Nanobody variants against a Bacillaceae metal ABC transporter ATPase

Target, a metal ABC transporter ATPase from Bacillaceae (possibly a single domain): MLYEVKKLLLTRRIKDLLEKNQITILHYIPGRVRLCSPLWKQHPEIITRLIFECKNENRIRSVTYSNETGSLLVKFDATPVTDLYQIEMWIETLGSILNGNK

Starting nanobody, numbered sequentially like the target: QVQLQESGGGLVQSGGSLRLSCAASRNIFRFNAGGWYRQAPGNQRELVASIFSSGGTTYVDSVKGRFTISRDIAENTVYLQMNSLNPEDTAVYYCKGALEYNGILTIYWGKGTQVTVSS

Backbone model:
Amino acid sequence: MLYEVKKLLLTRRIKDLLEKNQITILHYIPGRVRLCSPLWKQHPEIITRLIFECKNENRIRSVTYSNETGSLLVKFDATPVTDLYQIEMWIETLGSILNGNK
Amino acid sequence: QVQLQESGGGLVQSGGSLRLSCAASRNIFRFNAGGWYRQAPGNQRELVASIFSSGGTTYVDSVKGRFTISRDIAENTVYLQMNSLNPEDTAVYYCKGALEYNGILTIYWGKGTQVTVSS
Repeated sequence: MLYEVKKLLLTRRIKDLLEKNQITILHYIPGRVRLCSPLWKQHPEIITRLIFECKNENRIRSVTYSNETGSLLVKFDATPVTDLYQIEMWIETLGSILNGNK
Repeated sequence: QVQLQESGGGLVQSGGSLRLSCAASRNIFRFNAGGWYRQAPGNQRELVASIFSSGGTTYVDSVKGRFTISRDIAENTVYLQMNSLNPEDTAVYYCKGALEYNGILTIYWGKGTQVTVSS
């Protein structure tokens, strides 16, 4: 029960982070996700920093941003992650990057 | 295909200076942002300095006032000037770049250059 409650709370935090930053998931399969946000075209420094910081993660294989489409392609290690603490740390890191440029 | 090429590493005495350079193997890939990272044996790779197209820079506390990151847009090169070096700066230094080609921005890493500071 504690595990399932924490999982629900983290899912809510992810949803809120995406909505606050106007991030839409355009396409997802295991190991590959494409995202977009109108904020990235308006604030290229944000997307540049996001790309720069994301590639520090060992599980991220590549990060590519297209100026023309305003979309971000992330390729990653799709091995399932069940450690909710690790997921929480990733959410906090992303939030810091995205919020620090407001 | 493009690679980042570091140069300027080597052996230097404590208190000395080195200047690291990083260039893309193909000039049509243009730096949008650059950074230097270092890894000492047994440690994780850590940020040293970064520079963004806005001109904004970031430094780790241990190098502030001693290291300066800069770039030359015309030469498409990112530099790290390292002054007042001490033995704790000994590490492999890696260049990281956000390079743009045909509107596509992609992250690249260099292979690293050794910096050794003797006491």

Every structure here is computed, and every binding outcome is a prediction drawn from those structures rather than a measurement.

1. Problem: Would p.Lys96Thr make the binder better? Solution: Probably not; predicted binding is far worse. In the parent, the best design so far, CDR3 residue Lys96 lies against the target's helical Phe52 and hydrogen-bonds to both its backbone and target Asn56. The variant has no reliable bound model, perhaps because threonine is too short to reach these partners.

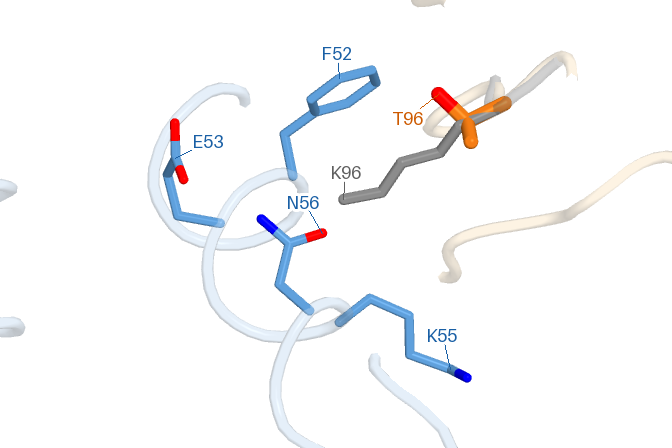
p.Lys96Thr overlaid on the parent's pose near target Phe52 and Asn56, with the old side chain gray, the new one orange and target residues blue. Only one of the repeated predictions is pictured each time, with dashes for its possible hydrogen bonds; a bond that most other predictions lack is treated as absent in the text.

2. Problem: Does p.Lys96Tyr leave binding unchanged? Solution: No, predicted binding goes down. Lysine's links to target Phe52 and Asn56 give way to an uncertain placement. Tyrosine is long but rigid and uncharged, so the site seems to need lysine's flexibility or amino group as well as its reach.

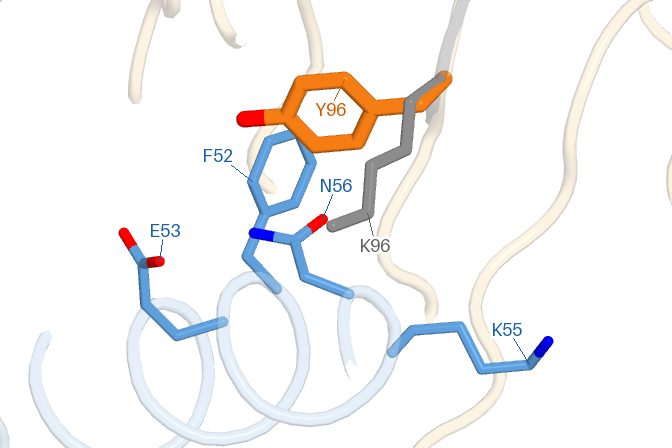
p.Lys96Tyr overlaid on the parent's pose near target Phe52, Lys55 and Asn56.

3. Problem: Does the p.Gly97Leu variant show enhanced affinity over the parent? Solution: No, its predicted affinity is diminished. Gly97 in CDR3 only grazes target Phe52, and the variant cannot be placed with confidence. Leucine may crowd the loop or restrict a backbone shape that glycine allows.

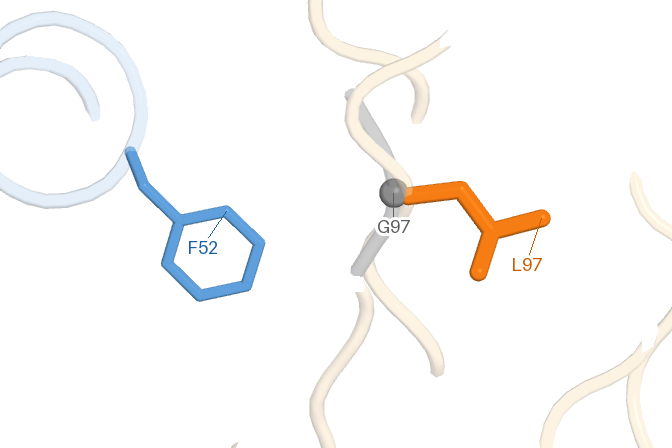
p.Gly97Leu beside target Phe52.

4. Problem: Is the binder worse than the parent after p.Leu105Phe? Solution: No, it is predicted to bind about the same. Leu105 in CDR3 rests against target Ile51 on the helix and Tyr65 on the strand, and forms a backbone hydrogen bond with Tyr65. Phenylalanine keeps both Tyr65 interactions and trades Ile51 for Thr48. Either hydrophobic side chain apparently serves, and Leu105 stays.

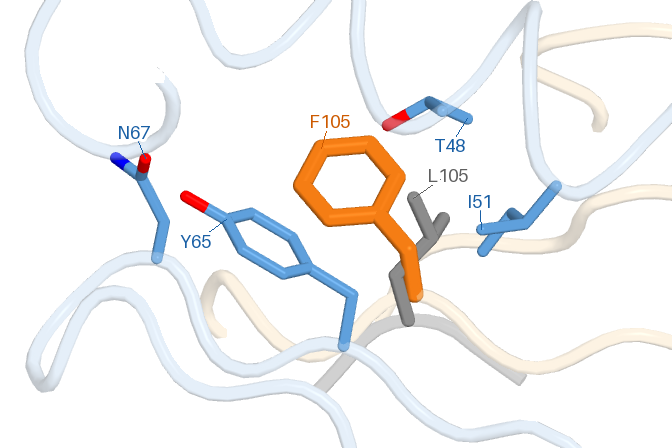
p.Leu105Phe among target Thr48, Ile51, Tyr65 and Asn67.

5. Problem: Does binding get worse or better with p.Leu105Lys? Solution: Much worse, most likely. Leucine's fit against target Ile51 and Tyr65 is replaced by no dependable binding arrangement. Since phenylalanine is tolerated, the likely difficulty is burying a charge against this nonpolar patch.

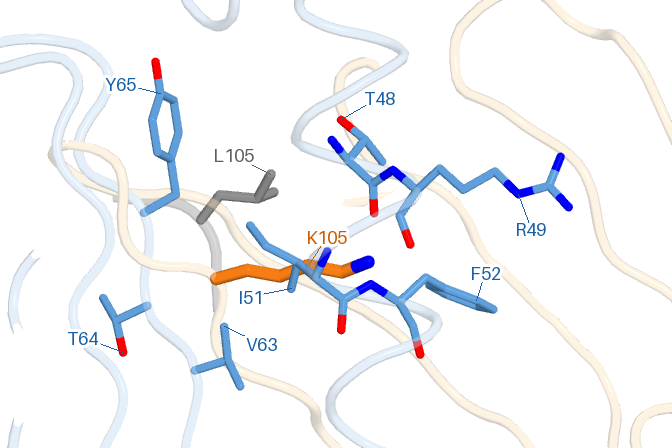
p.Leu105Lys overlaid on the parent's pose near target Thr48, Ile51 and Tyr65.

6. Problem: Would p.Phe52Arg make the binder better? Solution: Probably not; it looks far worse in the prediction. The binder's own Phe52, in CDR2, sits against target Thr48, Arg49 and Phe52. With arginine, the modelled complex is unreliable. Losing the ring and bringing a positive charge near target Arg49 may both contribute.

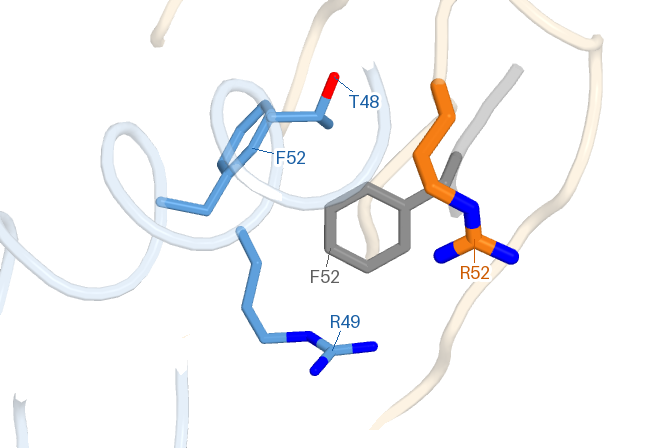
p.Phe52Arg beside target Thr48, Arg49 and Phe52.

7. Problem: Does p.Ala33Ile leave binding unchanged? Solution: No, predicted binding drops sharply. Ala33 in CDR1 nestles against target Phe52, whereas the isoleucine variant finds no convincing position. There may be room for little more than a methyl group beside that ring.

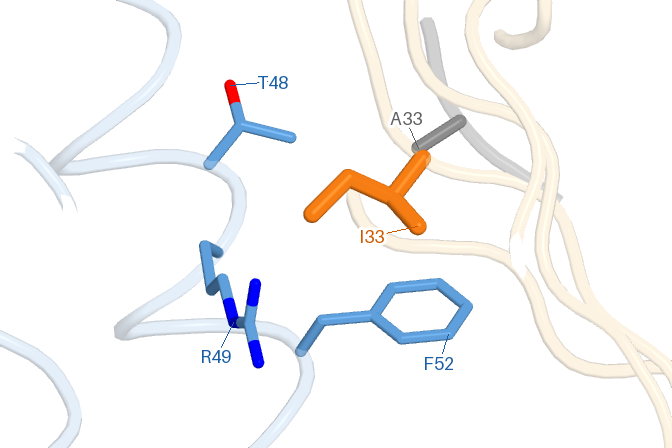
p.Ala33Ile overlaid on the parent's pose near target Thr48, Arg49 and Phe52.

8. Problem: Does the p.Phe52Val variant show enhanced affinity over the parent? Solution: No, its computed affinity is greatly diminished, and its placement is doubtful. Valine is nonpolar but probably too small to span target Thr48, Arg49 and Phe52 as the binder's ring does.

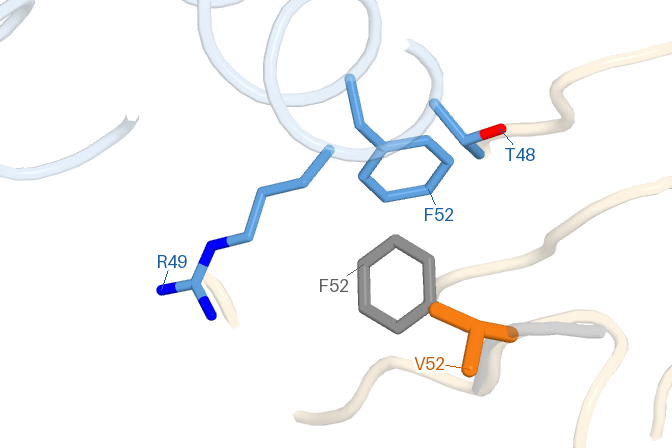
p.Phe52Val overlaid on the parent's pose near target Thr48, Arg49 and Phe52.

9. Problem: Is the binder worse than the parent after p.Thr106Ile? Solution: Yes, it is predicted to bind far worse. Thr106 in CDR3 only brushes target strand residues Val63 and Thr64, and the variant has no trustworthy bound model. Such light contact does not explain the loss, although threonine's hydroxyl or smaller size may matter beside the strand.

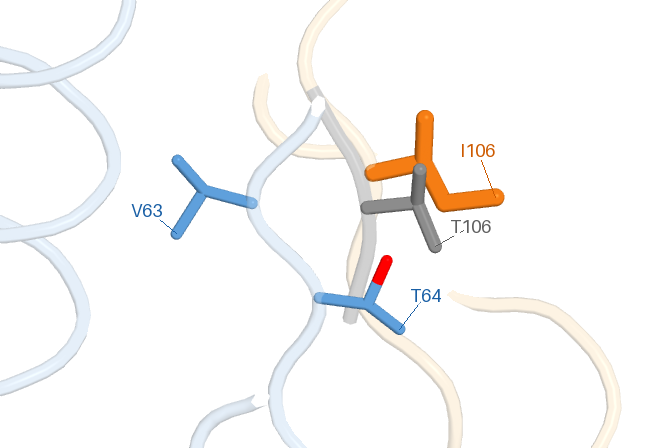
p.Thr106Ile beside target Val63 and Thr64.

10. Problem: Does binding get worse or better with p.Ala33Asn? Solution: Far worse, most likely. Alanine's contact with target Phe52 gives way to an unresolved arrangement. Polar asparagine fares as poorly as nonpolar isoleucine, which points to size as the shared problem.

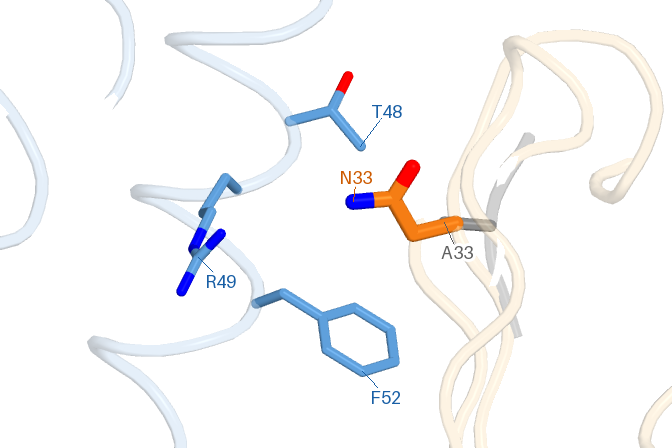
p.Ala33Asn overlaid on the parent's pose near target Thr48, Arg49 and Phe52.

11. Problem: Would p.Gly34Ser make the binder better? Solution: Probably not; the prediction is much worse. Gly34 in CDR1 makes only glancing contact with target Phe52, and the variant cannot be positioned reliably. The contacts offer little explanation, but even a small side chain might disturb the local fold or crowd the ring.

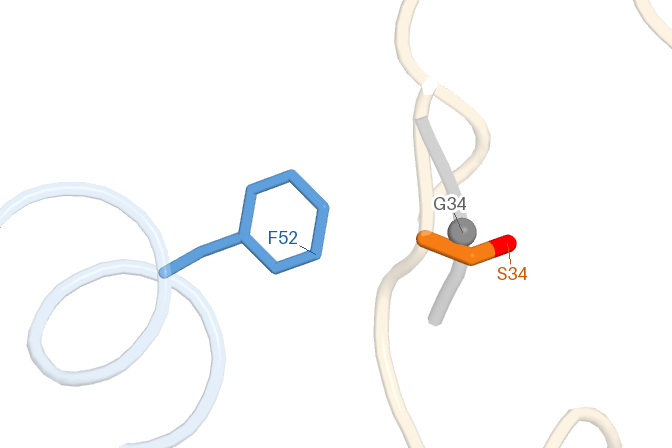
p.Gly34Ser overlaid on the parent's pose near target Phe52.

12. Problem: Does p.Ser50Asn leave binding unchanged? Solution: No, predicted binding goes down. Ser50 in CDR2 is another small residue at the edge of target Phe52. Asparagine leaves the complex uncertain, possibly because its larger amide narrows the space for the ring.

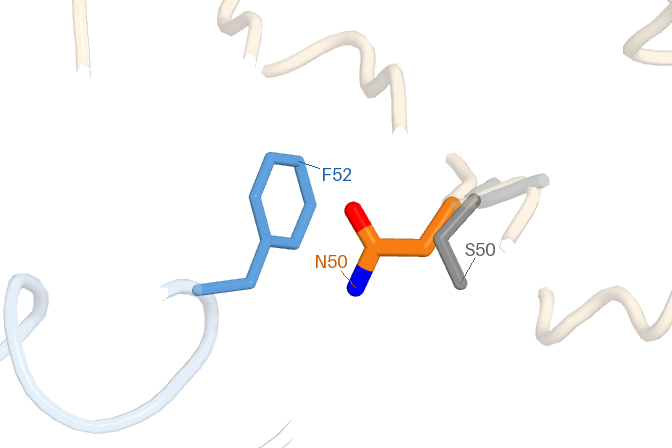
p.Ser50Asn beside target Phe52.

13. Problem: Does the p.Phe52Gln variant show enhanced affinity over the parent? Solution: No, predicted affinity is sharply diminished, with no credible bound arrangement. Glutamine has length but lacks the broad nonpolar face that the binder's phenylalanine presents to target Thr48, Arg49 and Phe52. Polarity without charge seems unsuitable too.

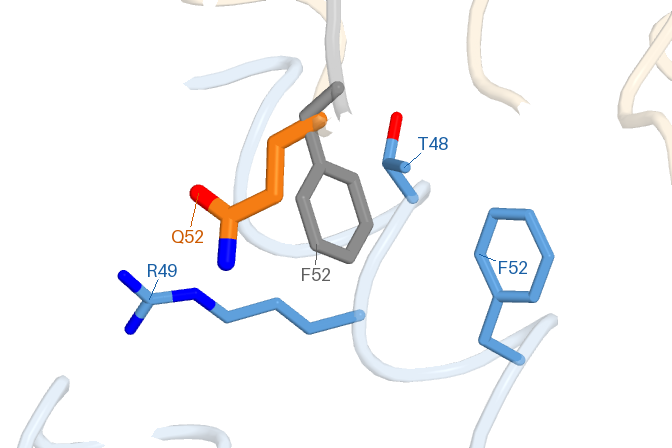
p.Phe52Gln beside target Thr48, Arg49 and Phe52.

14. Problem: Is the binder worse than the parent after p.Phe52Ile? Solution: Yes, it is expected to bind worse, though the loss is smaller than with valine, arginine or glutamine. Its placement is still doubtful. Isoleucine's nonpolar bulk may partly substitute for the ring against target Thr48, Arg49 and Phe52, without matching its flat shape.

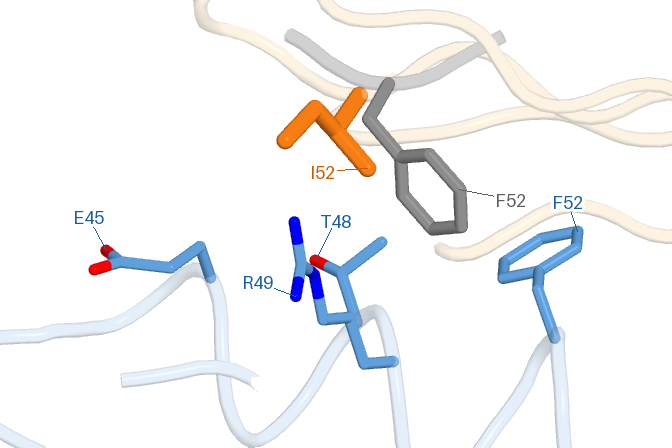
p.Phe52Ile beside target Glu45, Thr48, Arg49 and Phe52.

15. Problem: Does binding get worse or better with p.Ile107Arg? Solution: Much worse, most likely. Ile107 in CDR3 leans against target Ile51, Phe52 and Lys55, while the variant yields no dependable complex. Arginine may be too bulky here, and its charge could be repelled by Lys55.

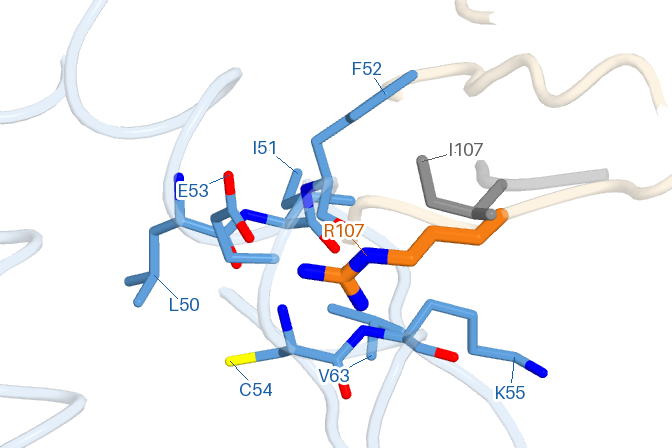
p.Ile107Arg overlaid on the parent's pose near target Ile51, Phe52 and Lys55.

16. Problem: Would p.Phe52Asp make the binder better? Solution: Probably not; predicted binding is far worse. A negative charge might seem to suit target Arg49, but the variant settles into no clear position. Short, charged aspartate presumably cannot replace the ring's contact with target Thr48, Arg49 and Phe52.

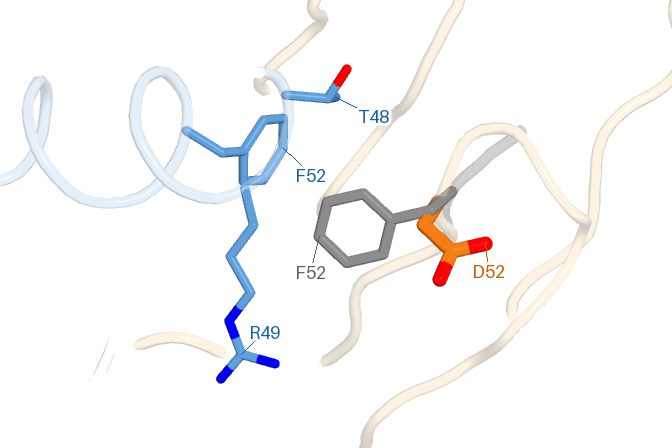
p.Phe52Asp beside target Thr48, Arg49 and Phe52.

17. Problem: Does p.Ile107Ala leave binding unchanged? Solution: No, predicted binding goes up greatly. Alanine keeps isoleucine's contacts with target Ile51 and Lys55 but gives up the one with target Phe52, and neighboring binder Thr106 gains a hydrogen bond to target Thr64. Removing bulk may let CDR3 seat more closely against the strand, consistent with the poor result for arginine. This variant becomes the parent.

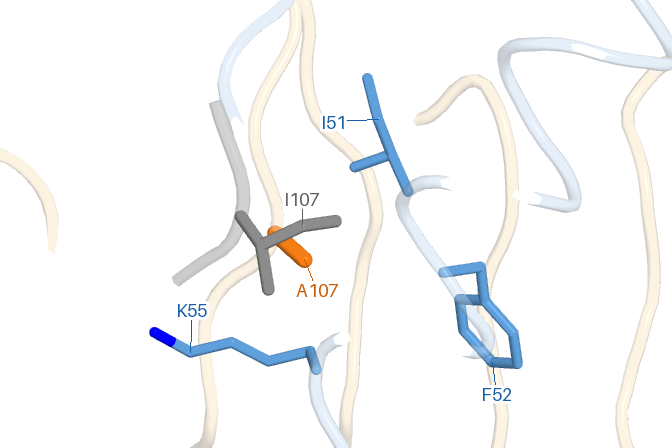
p.Ile107Ala beside target Ile51, Phe52 and Lys55.

18. Problem: Does the p.Asn32Glu variant show enhanced affinity over the new parent? Solution: Yes, its predicted affinity is enhanced. Asn32 in CDR1 hydrogen-bonds to target Thr48 in the starting design, but only skims it in this parent, and glutamate does likewise. The contacts therefore do not explain the gain. The mutation is kept.

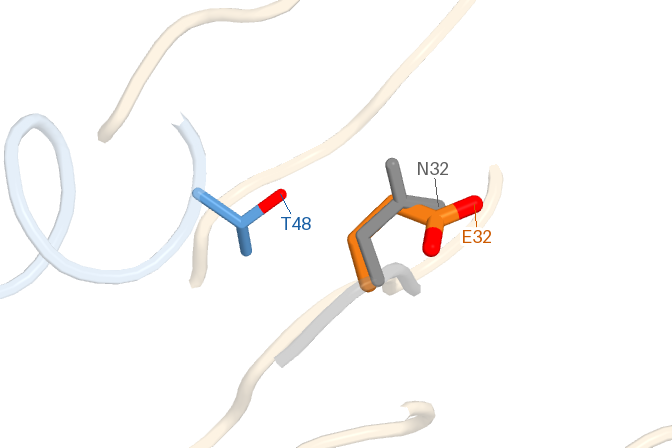
p.Asn32Glu beside target Thr48.

The best design overall is p.Asn32Glu + p.Ile107Ala, with a confidently modelled interface and far better predicted binding than the starting nanobody.

Final sequence: QVQLQESGGGLVQSGGSLRLSCAASRNIFRFEAGGWYRQAPGNQRELVASIFSSGGTTYVDSVKGRFTISRDIAENTVYLQMNSLNPEDTAVYYCKGALEYNGILTAYWGKGTQVTVSS

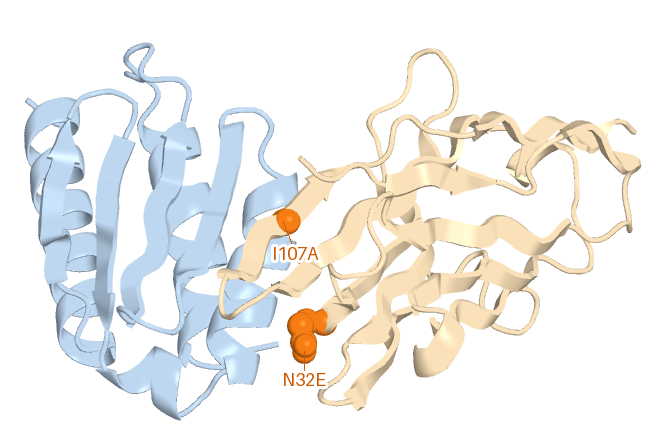
The final complex, with the target pale blue, the binder pale orange and the side chains that differ from the start as orange spheres.

The predictions favor a binder that surrounds the target's Phe52. In the final model, binder Ala33, Ser50, Phe52, Lys96 and Ala98 all meet that residue. Binder position 52 does best with phenylalanine, since every aliphatic, polar or charged replacement tried is worse. Position 96 favors lysine, which hydrogen-bonds to the backbone of target Phe52 and to Asn56. The binder's framework extends this contact, with Tyr37 hydrogen-bonding to target Asn56 and Trp109 to the backbone of target Lys55, though neither is tested by mutation.

The predictions also favor CDR3 lying along the target's strand. Binder Gly103 and Leu105 form backbone hydrogen bonds with target Asn67 and Tyr65, binder Ile104 rests against target Ser66, and binder Thr106 hydrogen-bonds to target Thr64. Position 105 suits a hydrophobic leucine or phenylalanine, 106 threonine, and 107 a small alanine against target Ile51 and Lys55. Glutamate is preferred to asparagine at binder position 32, for reasons that remain unclear. The changes to avoid, on these predictions, are added bulk at binder positions 33, 34, 50 and 97, positive charge at 105 or 107, isoleucine at 106, and loss of the binder's Phe52 or Lys96.